The target is a DUF6984 domain-containing protein from Hyphomicrobiales.

Target sequence: MVDSREHWREIDPGERALLMHLLRDDFQGRAEILEQMNSVEVMRVSPEGSLKLRTSGPVAEVKDSDAPSPRENDKIPVEGFYDDKTDSKNSFLSVAKIVRLALHVTDGRLSELEIYKEDGSTIVTDPYEIDLSRVHFY

Starting binder sequence: MKEEILKIIDAFIDELNRLEEEGKYTDSSVKALSFNFLLYIREKDEELAEKLAKALKKVPPSELKAFAEAVREVFKENYQ

Here is the predicted structure of the unmutated complex.
């Protein structure tokens, strides 16, 4: 158990806006996930802005949107992405330019918003301040 | 608009080759690169980007270079 350093809090407006944007299109279990959003608490767990999530409410039966999650009892029903618009010294196409947003559901409950670049480089455009029209789905 | 799209396809192929040469050609890395590719195509032709996105979901990572080269050849031959 993580002791006194485990700080669950209410979701803030920027975090809620991003999560609600990721939940905008229909998928199996969406209704239950939306209801879970009424009780969601968050904890920032990375400098990239990844969130641990915990919720109450109805359990959702969800499917992976693409490839199966490698995590036990976990599904990723939604994955978004955006271009980080970093300075490029060589090629405009690079894995380093794409921020990936994976929404994890473990045992039927929201569990994590995973935010990363493939190469682990610093994210310049804050995912919680980006124009949400720039966030696309696969 | 054809020349811009061909340049984007060429860049995609070049970057796929670079990933392979550097030992960084993984399912995850080529998926991330495909997202970037689709965003640039979308800025030029949203309908084409949607068609390519659907096709790319059906292409295994091991066949992605061949797919990109085939798309390039079709555009080059039909739009010279």
């Amino acid at each position: 158990m993580v002791d006194s350093r485990e700080h669950w809090r209410e979701i803030d407006p920027g975090e809620r806006a991003l999560l609600m944007h990721l939940l905008r299109d229909d998928f199996q279990g969406r209704a239950e996930i939306l209801e879970q959003m009424n009780s969601v608490e968050v904890m920032r767990v990375s400098p990239e802005g990844s969130l641990k999530l915990r919720t109450s409410g109805p359990v959702a039966e969800v499917k992976d949107s693409d490839a199966p999650s490698p995590r036990e009892n976990d599904k990723i029903p939604v994955e978004g992405f955006y271009d980080d618009k970093t300075d490029s010294k060589n090629s405009f196409l690079s894995v380093a330019k794409i921020v990936r947003l994976a929404l994890h559901v473990t045992d039927g409950r929201l569990s994590e918003l995973e935010i990363y670049k493939e190469d682990g480089s610093t994210i310049v455009t804050d995912p919680y301040e980006i124009d949400l029209s720039r966030v696309h789905f696969y | 608009m054809k020349e811009e799209i061909l340049k984007i396809i060429d860049a995609f192929i070049d970057e796929l080759n670079r990933l392979e040469e550097e030992g960084k050609y993984t399912d995850s890395s080529v998926k991330a690169l495909s997202f970037n590719f689709l965003l640039y195509i979308r800025e030029k032709d949203e309908e084409l980007a949607e068609k390519l996105a659907k096709a790319l979901k059906k292409v295994p990572p091991s066949e992605l270079k061949a797919f990109a080269e085939a798309v390039r050849e079709v555009f080059k031959e039909n739009y010279q």

All structures and binding changes are computational predictions, not measurements.

## Variant 1

With S28->Y/A32->W, predicted binding drops sharply. In the parent sequence, S28 hydrogen-bonds to target R100 and E118, and A32 rests against target V95. The variant cannot be placed reliably on the target, which suggests that this stretch of binder helix 2 lacks room for one or both aromatic rings.

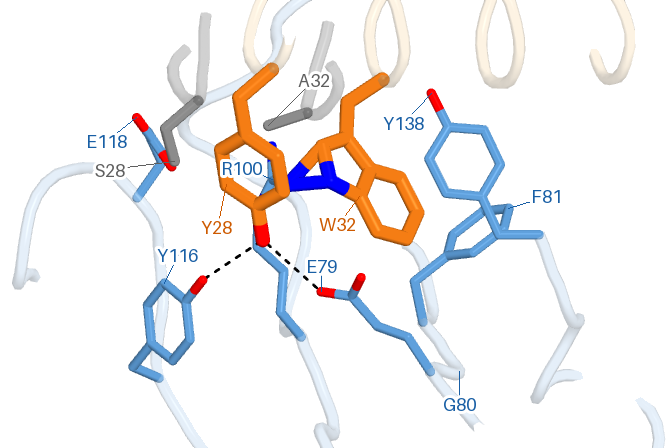
S28->Y/A32->W near target E79, F81, R100 and E118, with old side chains in gray, new ones in orange and target residues in blue. These views use one predicted model apiece and draw its polar contacts as dashes; the text follows the consensus of the predictions, so the two can differ.

## Variant 2

Relative to the parent sequence, L19->F/K57->F is predicted to disfavor complex formation. F19 packs against target V95, which leucine only grazes, and F57 lies on target Y138 as lysine does. Binder A53 gains contact with Y138, but binder K31 loses it, and binder L33 leaves target S94. The rings may displace existing packing as much as they add to it.

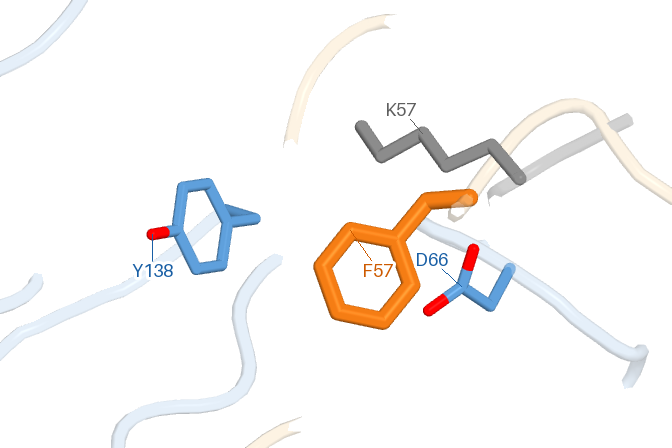
K57->F with target D66 and Y138.

## Variant 3

The A11->G/K31->N variant is modelled as a weaker binder than the parent sequence. Glycine gives up most of alanine's packing on target F92 and L93, and may also destabilize helix 1. On helix 2, K31 forms salt bridges with target D66 and E79 and packs on Y138. Asparagine exchanges these for a hydrogen bond to target R100, apparently too little compensation for the combined losses.

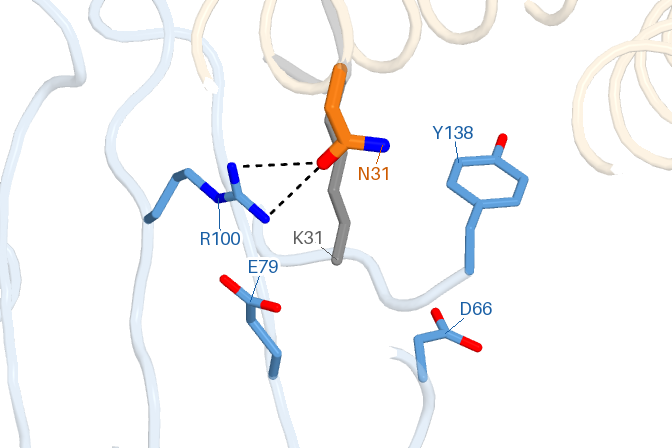
K31->N with target D66, E79, R100 and Y138.

## Variant 4

N36->Q/L39->V is expected to disfavor complex formation. Like asparagine, Q36 packs on target L93 and I98 and hydrogen-bonds to the S94 backbone, and it adds a hydrogen bond to target D83. The shorter V39 retains target H136 but loses F81 and D83. Binder A32, L33 and F35 also shed contacts, so helix 2 may sit less snugly.

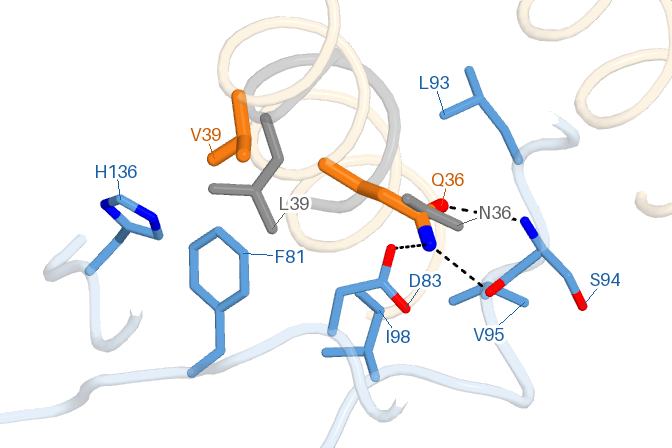
N36->Q/L39->V with target F81, D83, L93, S94, I98 and H136.

## Variant 5

Predicted binding goes down with L39->I/Y40->Q/L56->Q. I39 keeps leucine's partners and adds target Y82, while Q56 gains a backbone hydrogen bond with target Y138. Q40 still touches target F92 but lacks tyrosine's packing on L93 and hydrogen bond to K97, a plausible cost. Binder E43 also approaches target D83, bringing like charges together.

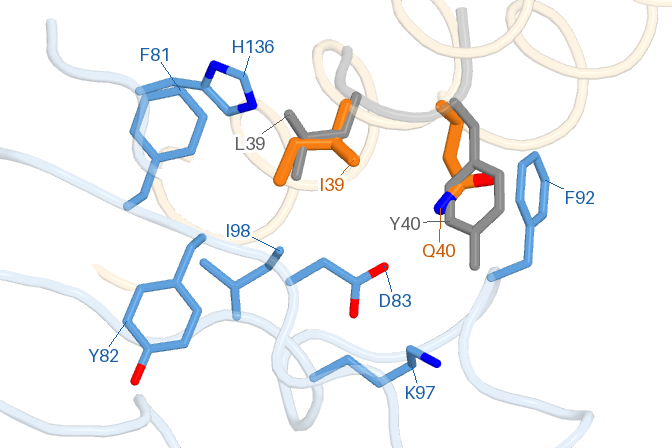
L39->I/Y40->Q with target F81, Y82, D83, F92, K97 and H136.

## Variant 6

Compared with the parent sequence, A11->V/E15->D/L56->V strongly disfavors the modelled complex. V11 keeps target F92 but loses L93, and the shorter D15 scarcely reaches L93. Binder Y40 loses L93 too, while position 56 stays marginal to target Y138. Poorer enclosure of L93 is a likely cause, perhaps compounded by the low helix propensities of valine and aspartate.

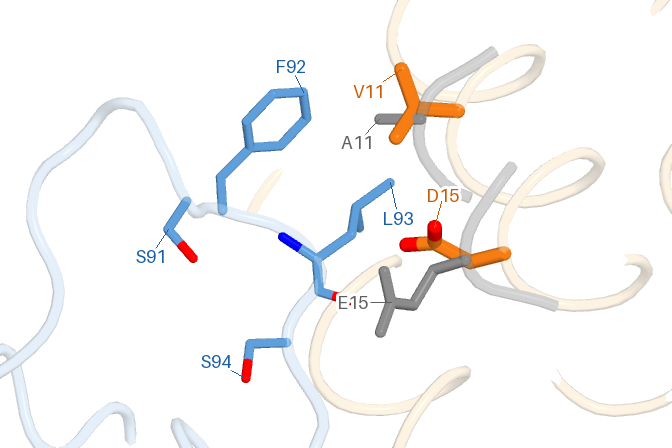
A11->V/E15->D with target S91, F92, L93 and S94.

## Variant 7

The K31->E/L33->F variant is predicted to be a much weaker binder than the parent sequence. No dependable bound structure emerges. Glutamate would put a negative charge where lysine pairs with target D66 and E79, and phenylalanine could crowd the site where leucine meets target L93 and S94. Either might disrupt docking.

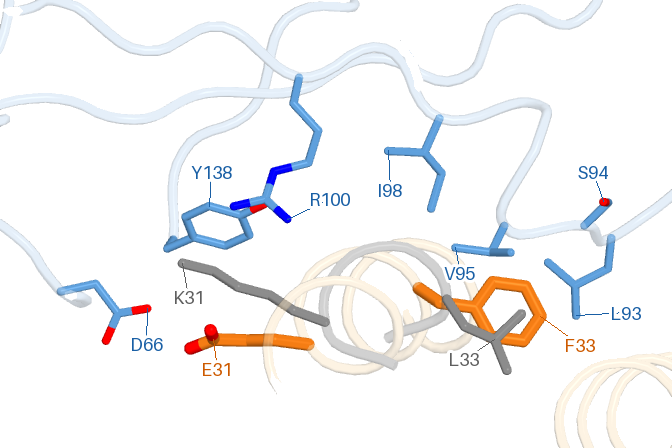
K31->E/L33->F with target D66, L93, S94 and R100.

## Variant 8

K31->D/F35->E is expected to strongly disfavor complex formation. The binding geometry is again uncertain. In the parent sequence, F35 packs on target E79, F81, I98, R100 and Y138. The mutations would place a carboxylate on that partly hydrophobic surface and another near target D66 and E79, so charge burial and repulsion are reasonable suspects.

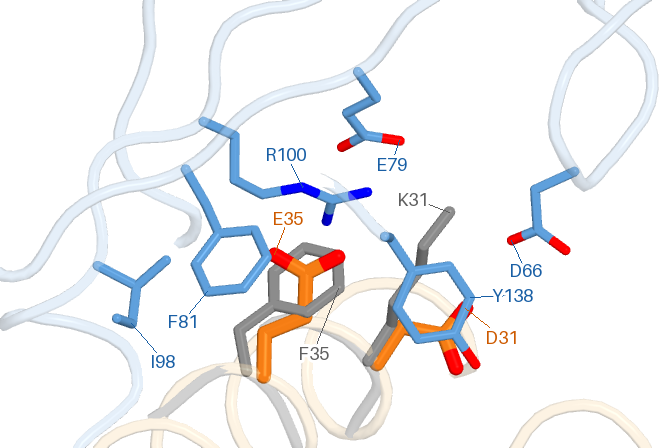
K31->D/F35->E, laid onto the parent pose, with target D66, E79, F81, I98, R100 and Y138.

## Variant 9

Computed binding falls steeply with S29->M/L33->M/Y40->I. M29 packs on target V95 and E118, which serine only brushes, and M33 moves from target L93 and S94 to V95. I40 keeps target F92 but loses L93 and the hydrogen bond to K97. Packing gained on V95 does not appear to replace what is lost around L93.

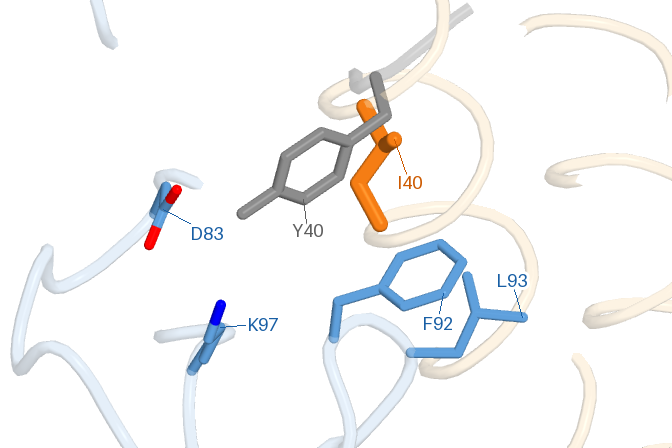
Y40->I with target D83, F92, L93 and K97.

## Variant 10

Relative to the parent sequence, F35->A/N36->L is predicted to favor complex formation. A35 retains only target F81 and Y138 among phenylalanine's partners. L36 gives up the hydrogen bond to the target S94 backbone but packs on L93, I98 and D83. Binder E15 now hydrogen-bonds to target S94 and the V95 backbone, while binder A32 and L39 lose some packing.

Removing the ring may let helix 2 settle differently, with leucine better matched to its largely nonpolar surroundings, although neither mutation is tested alone. This variant becomes the parent sequence.

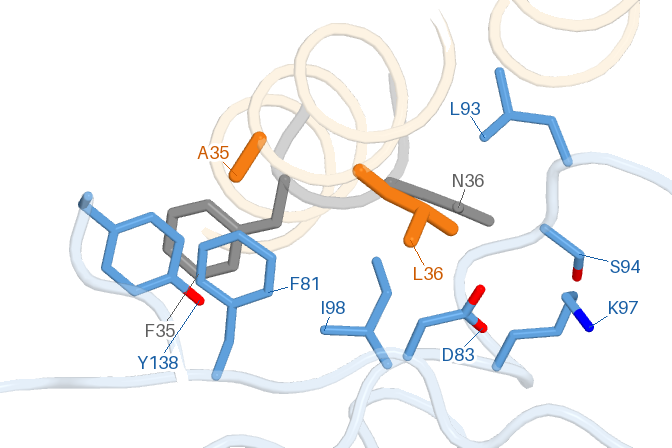
F35->A/N36->L with target F81, D83, L93, S94, I98 and Y138.

## Variant 11

The K54->E/P61->R/E77->K variant is modelled as a stronger binder than the parent sequence. These positions, in helix 3, the following loop and helix 4, make no persistent target contact before or after mutation. A hydrogen bond appears between binder S29 and target E118, but the contacts do not show how the mutations help. All are carried forward.

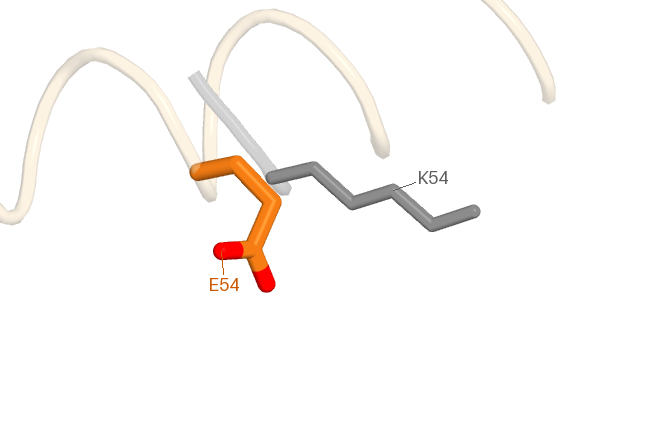
K54->E, with no target residue close enough to be drawn.

## Variant 12

I13->V/E21->K/A53->K is expected to leave complex formation essentially unaffected. Positions 13 and 21 on helix 1 remain off the interface, and K53 only skims target Y138. A salt bridge between binder E43 and target K85 disappears without evident cost. The parent sequence is retained.

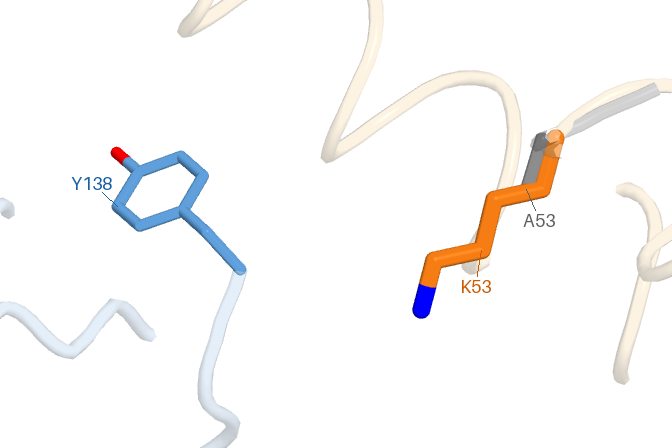
A53->K with target Y138.

## Variant 13

With L19->Q/L36->F/Y40->M, predicted binding declines sharply. Q19 still meets target V95, now with a polar side chain. F36 keeps target D83 and L93 and adds I98. M40 packs on target F92 and L93 but loses the hydrogen bonds that tyrosine makes in the current parent sequence, to target D83 and the F92 backbone. Binder E15 and S29 also lose hydrogen bonds, and binder L33 leaves L93, possibly because the larger residue at 36 shifts the fit.

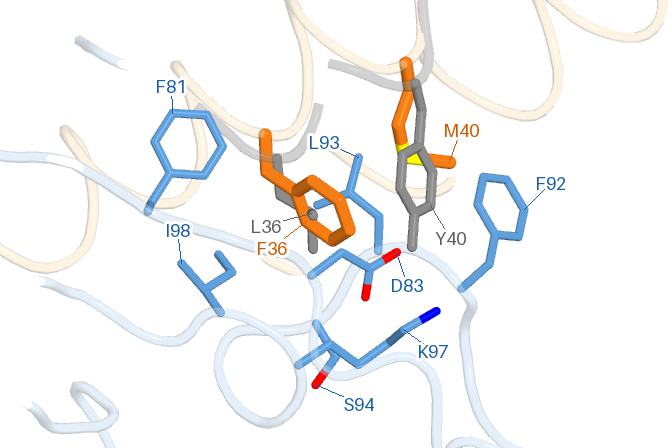
L36->F/Y40->M with target D83, F92, L93 and I98.

## Variant 14

Against the parent sequence, K31->I/Y40->F is computed to disfavor complex formation. I31 still packs on target Y138 but cannot form salt bridges with D66 and E79. F40 keeps target F92 and L93 but, lacking the hydroxyl, loses its hydrogen bonds along with its packing on D83. Hydrophobic contact alone seems insufficient at one or both positions.

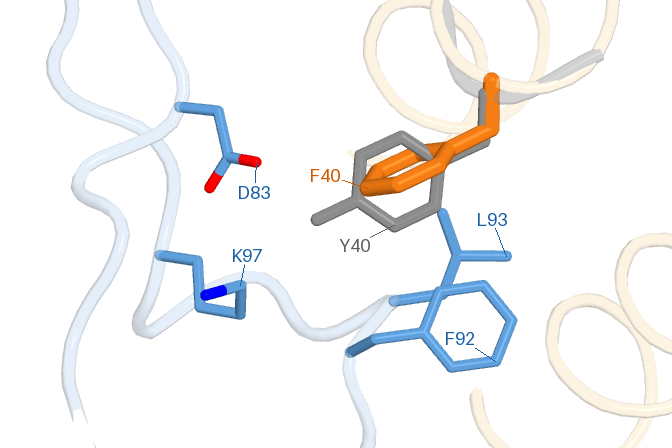
Y40->F with target D83, F92, L93 and K97.

## Variant 15

The E63->D/A66->G variant is predicted to bind more strongly than the parent sequence. Neither binder position, in the loop and helix 4 respectively, steadily contacts the target before or after. Nearby binder R61, however, gains a salt bridge with target D66, while binder S29 loses a hydrogen bond to target E118. The mutations may act indirectly by repositioning the loop. This variant becomes the parent sequence.

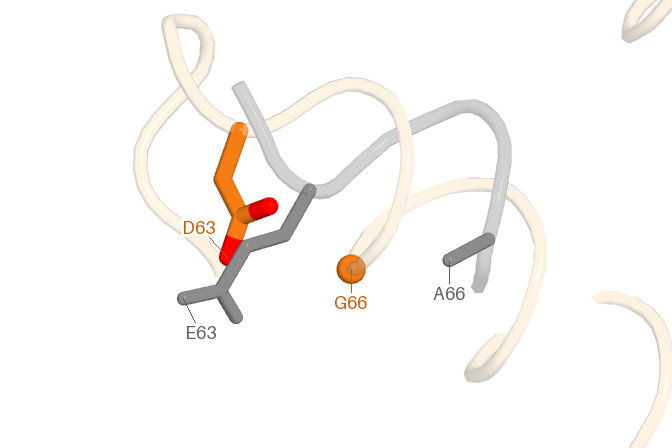
E63->D/A66->G, with no target residue close enough to be drawn.

## Variant 16

S28->D/K31->Q/F37->R is expected to strongly disfavor complex formation. Its position on the target is unresolved. Aspartate would bring a negative charge beside target E118, glutamine cannot reproduce lysine's salt bridges with target D66 and E79, and arginine replaces a ring that packs on target L93. Any of these could contribute.

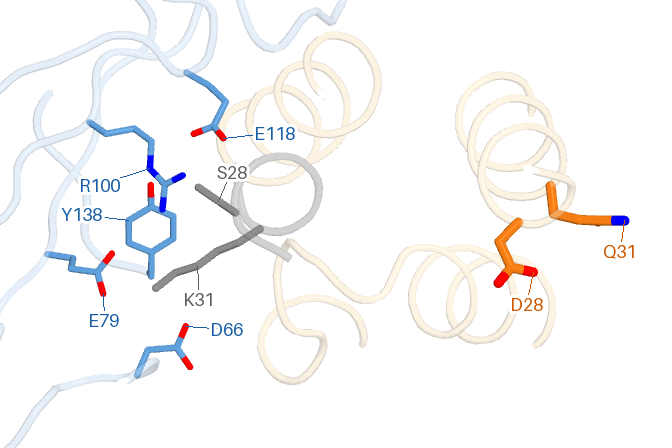
S28->D/K31->Q, laid onto the parent pose, with target D66, E79, R100 and E118.

## Variant 17

Modelled binding goes far down with S28->T/L36->I/R61->N. T28 keeps the hydrogen bond to target E118 but loses those to R100, and N61 forfeits the salt bridge with target D66. I36 keeps target D83 and L93 and adds I98. Binder S29 and A32 lose contact with E118 and R100 respectively, suggesting that the β-branched side chains may unseat helix 2.

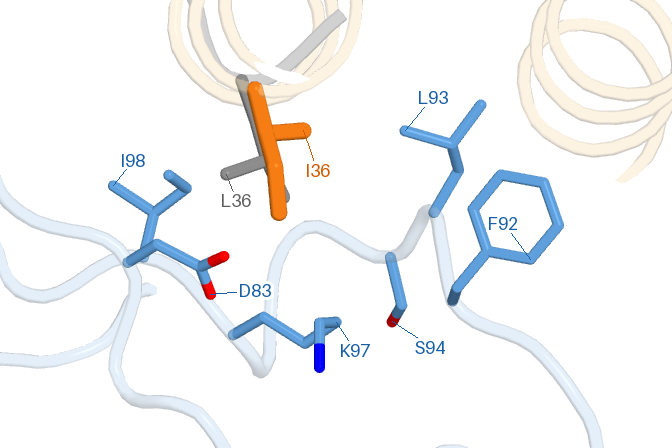
L36->I with target D83, L93 and I98.

## Resulting design and target preferences

The best design is variant 15, which carries F35->A/N36->L/K54->E/P61->R/E63->D/A66->G/E77->K. It is predicted to bind far better than the starting sequence, with a confidently modelled interface.

Final binder sequence: MKEEILKIIDAFIDELNRLEEEGKYTDSSVKALSALFLLYIREKDEELAEKLAEALKKVPRSDLKGFAEAVREVFKKNYQ

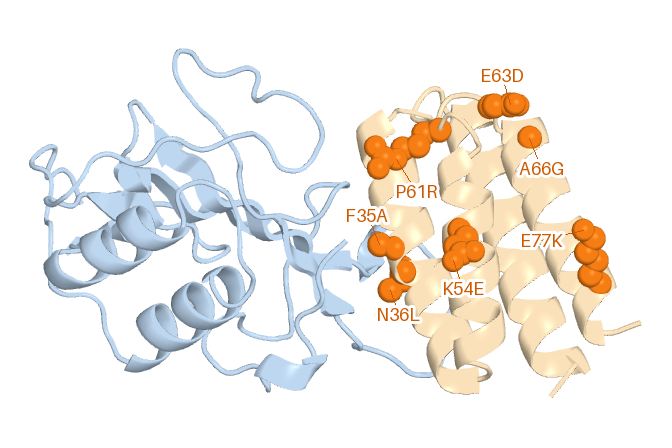
The whole final complex, with the target in pale blue, the binder in pale orange and side chains that differ from the start as orange spheres.

Because every variant combines mutations, preferences at single positions are inferred. The predictions favor an interface carried by binder helix 2, with help from helix 1. Target L93 is enclosed by nonpolar and aromatic side chains from binder A11, F12, L33, L36, F37 and Y40. Leucine at 36 paired with alanine at 35, which faces target F81 and Y138, is preferred to the starting pair. Binder E15, L19 and L39 extend the packing to target S94, V95 and H136, respectively.

The polar positions call for a small serine at 28 to hydrogen-bond with target R100 and E118, lysine at 31 for target D66 and E79, and tyrosine at 40 to combine packing with a hydrogen bond to target D83. Every variant replacing one of these is predicted to bind less well. Arginine at 61 supplies further positive charge near target D66.

The predictions argue against acidic residues at 28, 31 and 35, large rings at 28, 32, 33 and 36, β-branching at 28, 36 and 39, and mutations that uncover target L93. Added contacts alone are a poor guide, and positions outside the interface are worth varying, since some of the predicted gains arise there.